Client: The target is a NUDIX hydrolase from Halomicrobium, possibly just one domain of it. Its site spans a helix, several strands and the neighbouring loops.

The target sequence is: MAEGHDRDANDAGDGVARFESTQRLDPDAFNHAKSRLDGGYECAVAALLTDADGRVLLVCEDGRWSLPGGEVGGDQSREAALRDAVAATTGLELTVGSLVAVNDVTLTDGDRETSLAFEIYDGEIAAGEPEPARASVTAAAWHDEVPAATVDRDVIDELR

The starting 68-residue minibinder is: MKDKKEDPEFQAWLEENIDAYLDDLEAGREPKNELMNDKIFQILSFFFGADYMHEVVQRVEKKMEERR

Predicted complex (target, then binder):
Amino acid sequence: MAEGHDRDANDAGDGVARFESTQRLDPDAFNHAKSRLDGGYECAVAALLTDADGRVLLVCEDGRWSLPGGEVGGDQSREAALRDAVAATTGLELTVGSLVAVNDVTLTDGDRETSLAFEIYDGEIAAGEPEPARASVTAAAWHDEVPAATVDRDVIDELR
Amino acid sequence: MKDKKEDPEFQAWLEENIDAYLDDLEAGREPKNELMNDKIFQILSFFFGADYMHEVVQRVEKKMEERR
């Protein structure tokens, strides 16, 4: 029936959600971002990890709550980048699962645009409790309610 | 550009945006600049590295203390 056509061609994968957002940058910040993106294709990766009670693993870094995540750089696989990011912020060992969402972020300076994909994966955590693992991280914990000032809170709440 | 290869124009931009952010806070205004938007800060951390952006946070905090 007609309902299937409101999803785009990415429906070939089952259950990969798509989000879009736009972030405005000052022109100088845009120039730096575009230079980095043009210097090689990179994406961002983040882990959406839930425990048996449905709580989500979040980190507070430099006063900002977010999913643990990082940049995919060089010849590094997405899986390796994500494992490294989770370990570096929480001390936990991640077994990376499946892609569950893509957040397509448009960066703009008002005149120009470029884009960066944030790929969100599920997975499993080896035994242990999260602990802040670098100086900029002040908290790493399982959250029942996502804090109000969390980066991409609406995306996290929709996916979990 | 791994080890803080600096672009003087970007550094000047950053300093101006930190000062503008703090001016807005002291006046009780909503900050207008995009630098301290939480999503943009996250993106910049990916581009410049978490260690570098942590140093930026420390510089903002130091400037806040100096203004008290």

Consultant: All structures here, and all verdicts on whether binding rises, falls or holds, are computed rather than measured. Each mutant is built on the best design so far, the incumbent, and compared with it.

Client: Binder N17, in helix 1, has no steady target contact. Could you help me understand how N17Q affects recognition?

Consultant: Predicted recognition looks essentially the same, so the start remains the incumbent. Glutamine only grazes target D26, probably too lightly to matter.

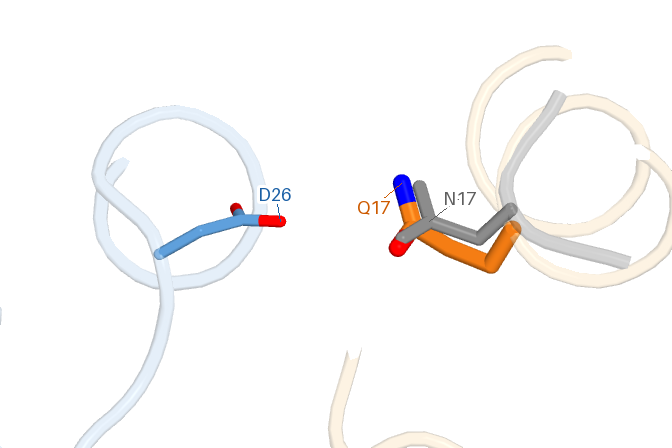
N17Q near target D26, with the old side chain gray, the new one orange and target residues blue. Throughout, dashed lines are the polar contacts of just the one model drawn; the text goes by what most predictions agree on, which may be fewer bonds.

Client: Binder H54, in helix 3, hydrogen-bonds to target D62 and rests against S136. Does H54K improve binding?

Consultant: No, predicted binding is far worse, and histidine stays. No reliable pose emerges, which suggests that a flexible positive charge cannot replace the ring's shape and hydrogen bond.

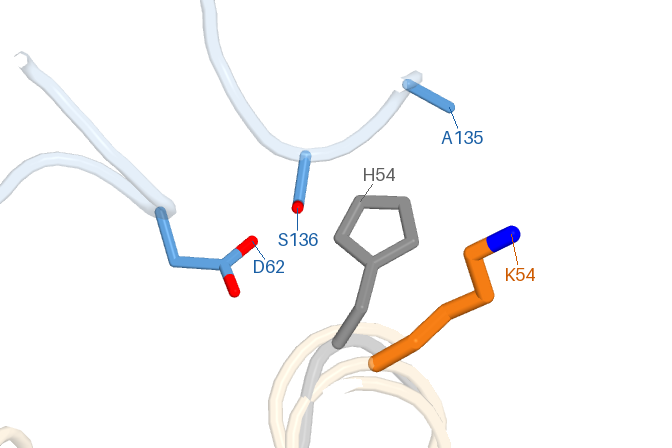
H54K overlaid on the earlier pose, with target D62, A135 and S136.

Client: Binder I40, in helix 2, leans on target L25. Does I40A compromise recognition?

Consultant: No, predicted recognition improves greatly, making this the incumbent. Alanine sits against target Q23, while binder E34 and M36 gain backbone hydrogen bonds to target D26 and R64, respectively. A smaller side chain may let the preceding binder loop settle onto the target.

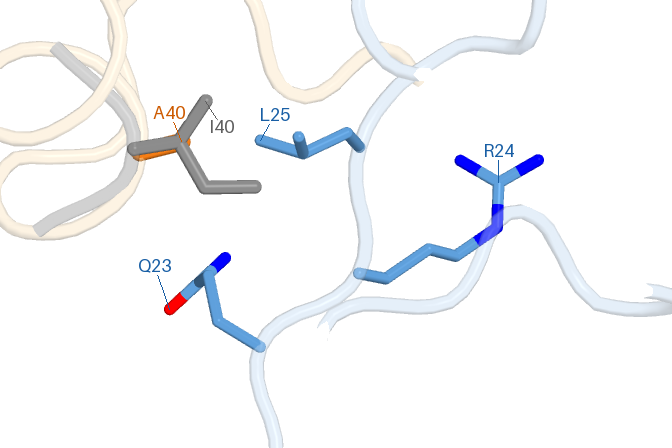
I40A with target Q23, R24 and L25.

Client: Binder D38 forms a salt bridge with target R64. Binder F46 covers target A44, G69, G70 and F118, and binder F47 meets target A33, R36, L37, Y41 and L116. What is the effect of D38N, F46L and F47A, together with H54K at the target D62 contact?

Consultant: Predicted recognition suffers badly, and none is kept. The binder has no dependable placement. Losing a charge and several rings at once plausibly removes too much, but the blame cannot be divided.

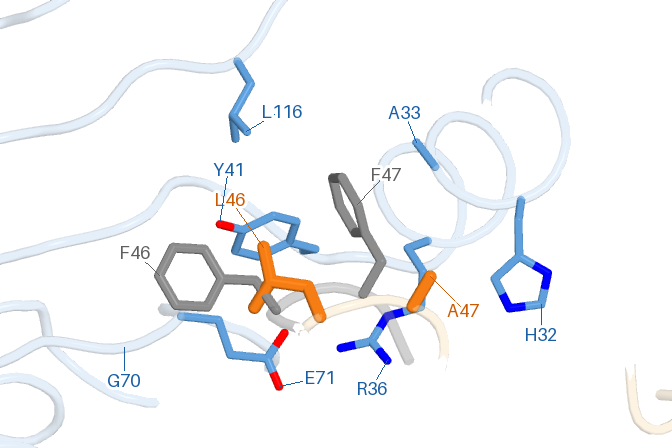
F46L and F47A amid target A33, R36, Y41, G70 and L116.

Client: Does F47A alone, at that contact with the target helix, improve binding?

Consultant: No, it makes modelled binding much worse, so phenylalanine stays. Alanine still touches target R36 and keeps the backbone hydrogen bond there, but loses A33, L37, Y41 and L116. The ring seems to fill a largely hydrophobic pocket that a methyl group cannot.

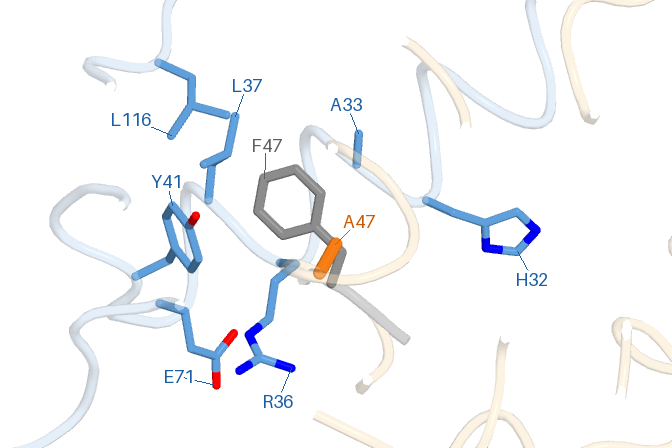
F47A with target A33, R36, L37, Y41 and L116.

Client: Binder I43 nestles among target Q23, L107, L116 and F118. Does I43M compromise recognition?

Consultant: Yes, severely in the prediction, and it is dropped. Methionine keeps only target L107 and F118. Although both side chains are hydrophobic, branched isoleucine probably fits these strands better than a long, flexible chain.

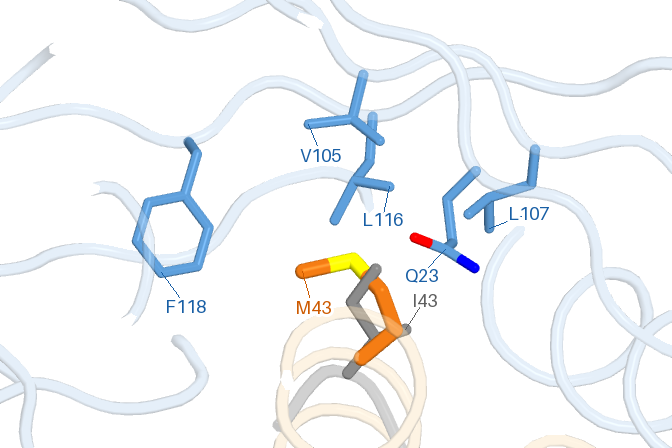
I43M with target Q23, L107, L116 and F118.

Client: Binder A40 touches target Q23, binder I43 and F46 share target F118, and binder H54 holds target D62. How do A40Y, I43S, F46R and H54K together affect recognition?

Consultant: Predicted recognition suffers greatly, so the incumbent stands. The pose shifts: tyrosine reaches target F19, S21, N103 and V155, and arginine hydrogen-bonds to the backbone of target L67. Serine retains only target F118, and lysine scarcely reaches target D62. Added bulk and polarity may both unseat helix 2.

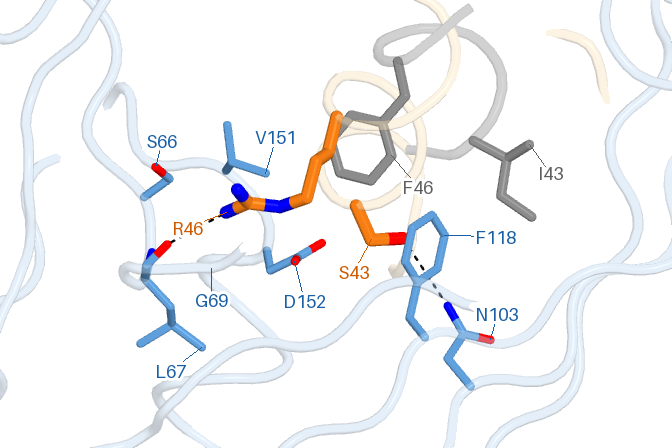
F46R and I43S with target L67, G69 and F118, the old binder overlaid on the new pose.

Client: Binder F41 lies against target R64, and binder A50 skims target E61 and R134. Do F41K and A50R improve binding when joined by F46L and H54R, at the target F118 and D62 contacts?

Consultant: No, expected binding is far worse, and all are discarded. No convincing pose forms. New positive charges near target R64 and R134 could be repelled, though no mutation is isolated here.

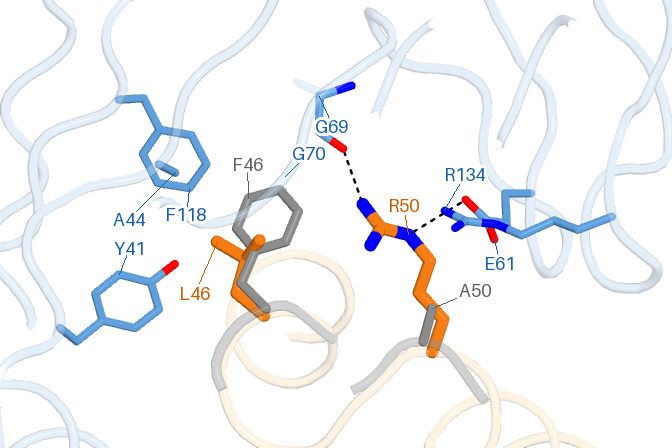
F46L and A50R with target A44, E61, F118 and R134.

Client: Binder K4 touches target H32, and binder W13 spans target D26, D28 and A29. Binder N37 hydrogen-bonds to target Q23, and binder L44 meets target A29. Do K4T, W13D, N37S and L44V compromise recognition?

Consultant: Yes, predicted recognition falls sharply, and none carries forward. Serine preserves the hydrogen bond, but threonine and aspartate lack steady contacts, and valine merely brushes target L25 and A29. Replacing a broad ring with an acid near the target's aspartates may contribute.

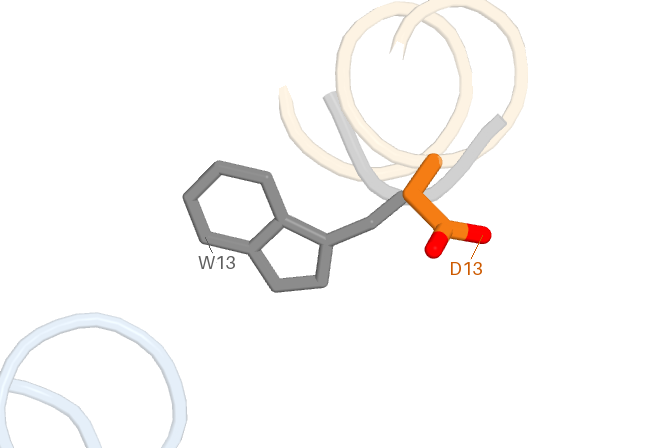
W13D, with the old binder overlaid on the new pose and no target residue near enough to draw.

Client: What does L44F, at that contact with target A29, do to recognition?

Consultant: Modelled recognition suffers, so leucine stays. The ring adds target L25, but binder Q42 and I43 lose target F118 and L107, respectively, and binder E34 loses its backbone hydrogen bond. Extra bulk may lever its neighbours away.

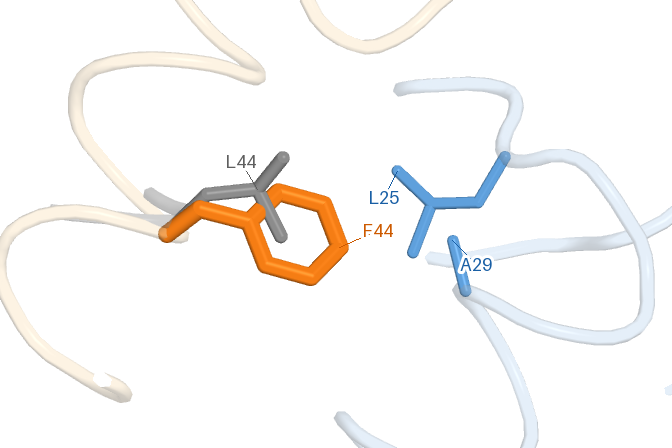
L44F with target L25 and A29.

Client: Binder L35 makes a backbone hydrogen bond to target D26. Does L35F improve binding alongside W13Y, A40S and F46Y, at the contacts around target D28, Q23 and F118?

Consultant: No, the prediction is roughly neutral, leaving the incumbent in place. The backbone bond survives, binder Y13 keeps target D28 and A29, and binder Y46 keeps phenylalanine's partners. Serine lightly touches target Q23, R24 and L25. Keeping the rings aromatic and position 40 small probably preserves the fit.

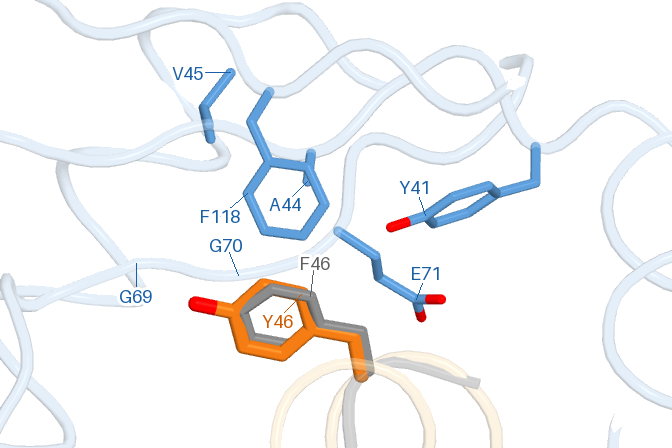
F46Y with target A44, G69, G70 and F118.

Client: Binder A50 only just reaches target E61 and R134. Does A50L compromise recognition?

Consultant: Yes, the predicted loss is large, and alanine stays. The mutant finds no trustworthy pose. Light contact need not mean spare room, and leucine may crowd these charged residues.

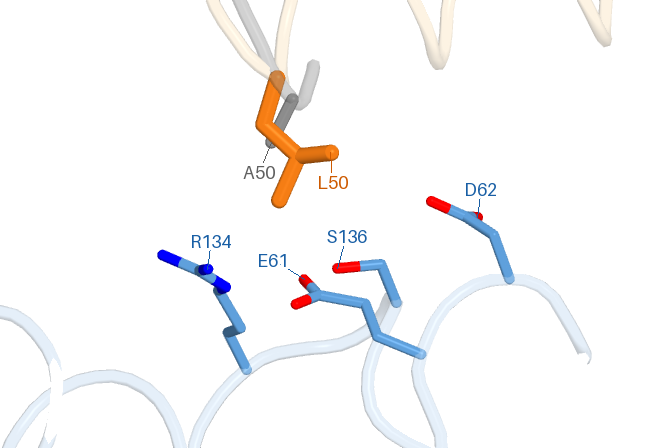
A50L with target E61, D62, R134 and S136.

Client: Binder E34, in a loop, lies along target R24 and L25, with a backbone hydrogen bond to D26. Can you explain the effect of E34W?

Consultant: Predicted recognition improves, and this becomes the incumbent. Tryptophan only grazes target D26 and A29, so its own contacts don't explain the gain. Adjustments elsewhere may help: binder W13 reaches target H32, and binder H54 reaches target A135.

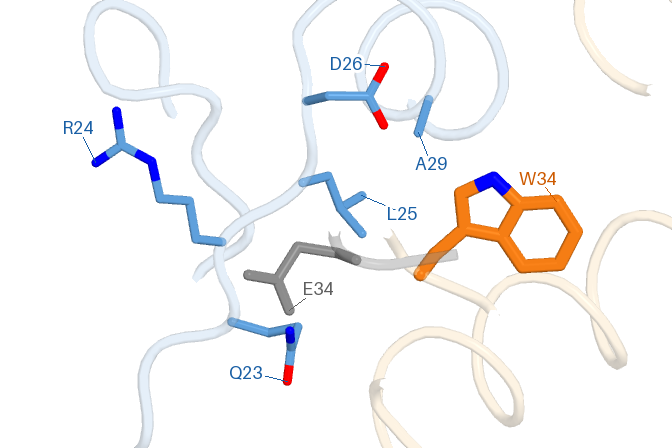
E34W with target R24, L25, D26 and A29.

Client: Binder L35 now makes a backbone hydrogen bond to target R64. Does L35F alone improve binding?

Consultant: No, it makes predicted binding worse, and leucine stays. Phenylalanine has no steady contact, and binder W13 loses target H32. Since the earlier combination tolerates L35F, its effect probably depends on the surrounding residues.

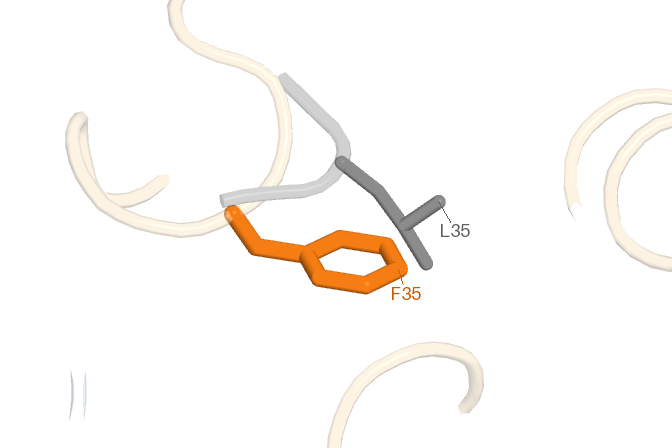
L35F, with no target residue near enough to draw.

Client: Binder F41 now rests on target D62 and R64. Does F41E compromise recognition?

Consultant: Yes, modelled recognition is far worse, and the incumbent holds. Glutamate forms a salt bridge with target R64 and contacts V151 and D152, but the pose shifts, and binder F10 and W13 lose contacts with the target helix. A charge pair apparently cannot replace the ring's packing.

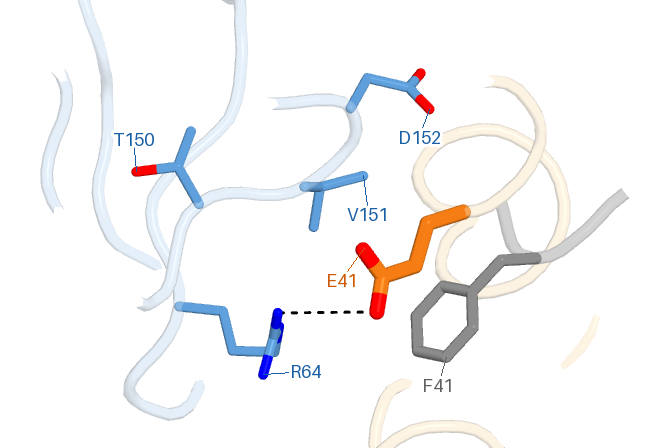
F41E with target R64, V151 and D152, the old binder overlaid on the new pose.

Client: Binder N17 now brushes target D26. How does N17Q affect recognition in this setting?

Consultant: Predicted recognition is essentially unchanged, so asparagine stays. Glutamine makes the same faint contact, suggesting a peripheral position.

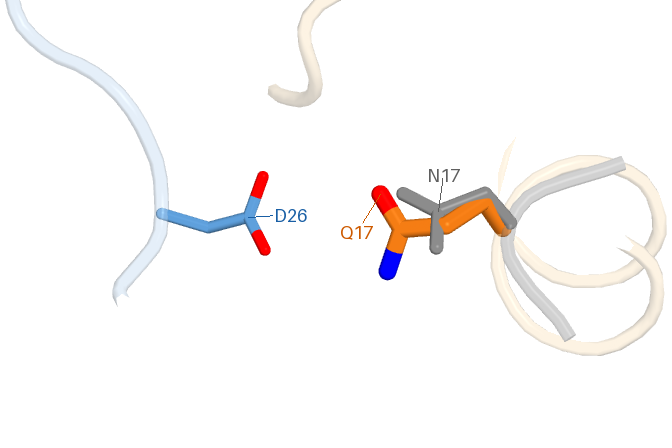
N17Q beside target D26.

Client: Binder V57, in helix 3, sits against target D62. Does V57S improve binding?

Consultant: No, computed binding is worse, and valine stays. Serine still meets target D62, but binder L35 loses its backbone bond to target R64. Valine's larger nonpolar surface may support the pose better.

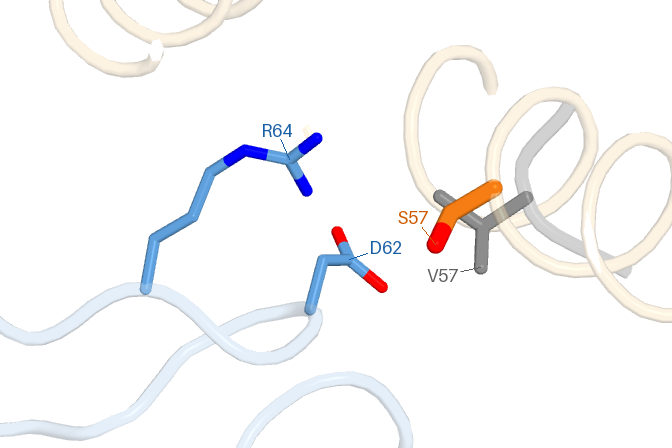
V57S with target D62 and R64.

Client: Binder K2 has no steady contact, and binder K4 skims target H32. Binder W34 grazes target D26 and A29, while binder F46 covers target A44, G69, G70 and F118. Do K2L, K4P, W34E and F46I compromise recognition?

Consultant: No, predicted recognition improves, and all enter the incumbent. Proline rests on target H32, leucine brushes it, and binder M1 gains target N31, H32 and S35. The restored glutamate contacts target R24 and regains its backbone bond to D26, while isoleucine meets target Y41, A44, E71 and F118. Proline may stiffen the binder's N-terminus against the target helix, but this mutant cannot assign credit.

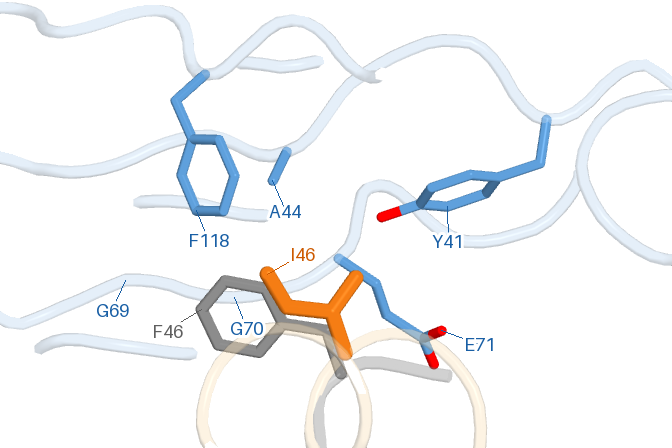
F46I with target Y41, A44, E71 and F118.

Client: With binder P4 resting on target H32, what is the effect of P4N?

Consultant: Predicted recognition suffers greatly, so proline stays. Asparagine only skims target H32 and R36, and binder M1 loses its hold on the target helix. That supports the idea that proline's rigid ring positions the N-terminus.

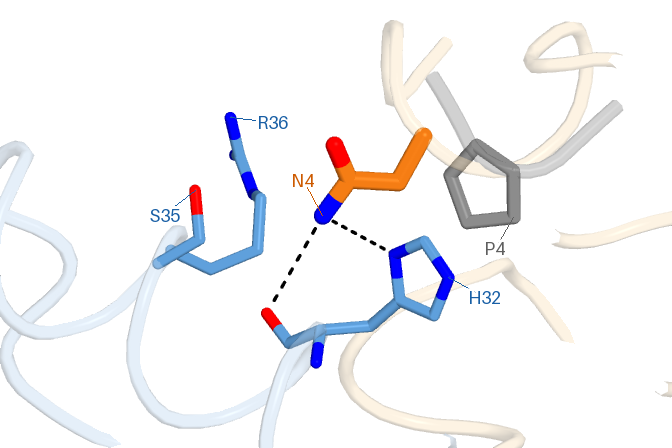
P4N with target H32, S35 and R36, the old binder overlaid on the new pose.

Client: Which design is best overall?

Consultant: The incumbent carrying K2L, K4P, I40A and F46I. It is predicted to bind far better than the start, with a confidently modelled interface.

Its sequence is: MLDPKEDPEFQAWLEENIDAYLDDLEAGREPKNELMNDKAFQILSIFFGADYMHEVVQRVEKKMEERR

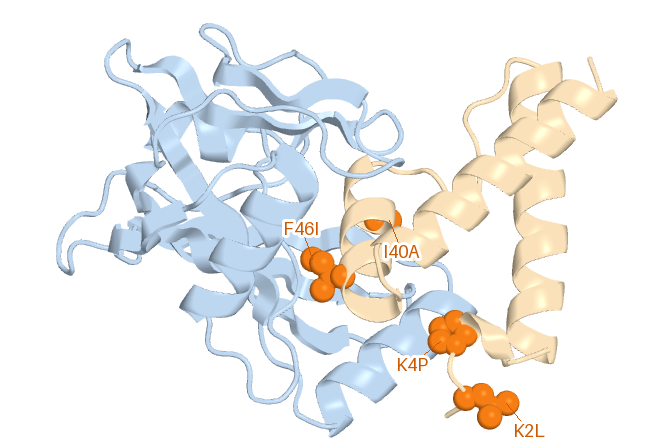
The whole final complex, with the target pale blue, the binder pale orange and side chains that differ from the start as orange spheres.

Client: What does this target want from a binder?

Consultant: The predictions favor a closely fitted hydrophobic face on helix 2. That means branched I43 against target L107, L116 and F118, a large ring at binder position 47 beside target A33, R36 and L37, and another at binder position 41 over target D62 and R64. Binder position 46 accepts phenylalanine or, within combinations, tyrosine or isoleucine. Binder positions 40 and 50 do best small, and 44 prefers leucine to phenylalanine.

Around that core, they favor binder H54 and V57 against target D62, and binder P4 against target H32. The best design also keeps binder W13 near target D28, and salt bridges from binder D38 and K39 to target R64 and D152, though none of these is tested alone.

They disfavor added bulk at binder positions 40, 44 and 50, methionine at 43, alanine at 47, and charged replacements for F41 or H54, even when an opposite charge lies nearby on the target.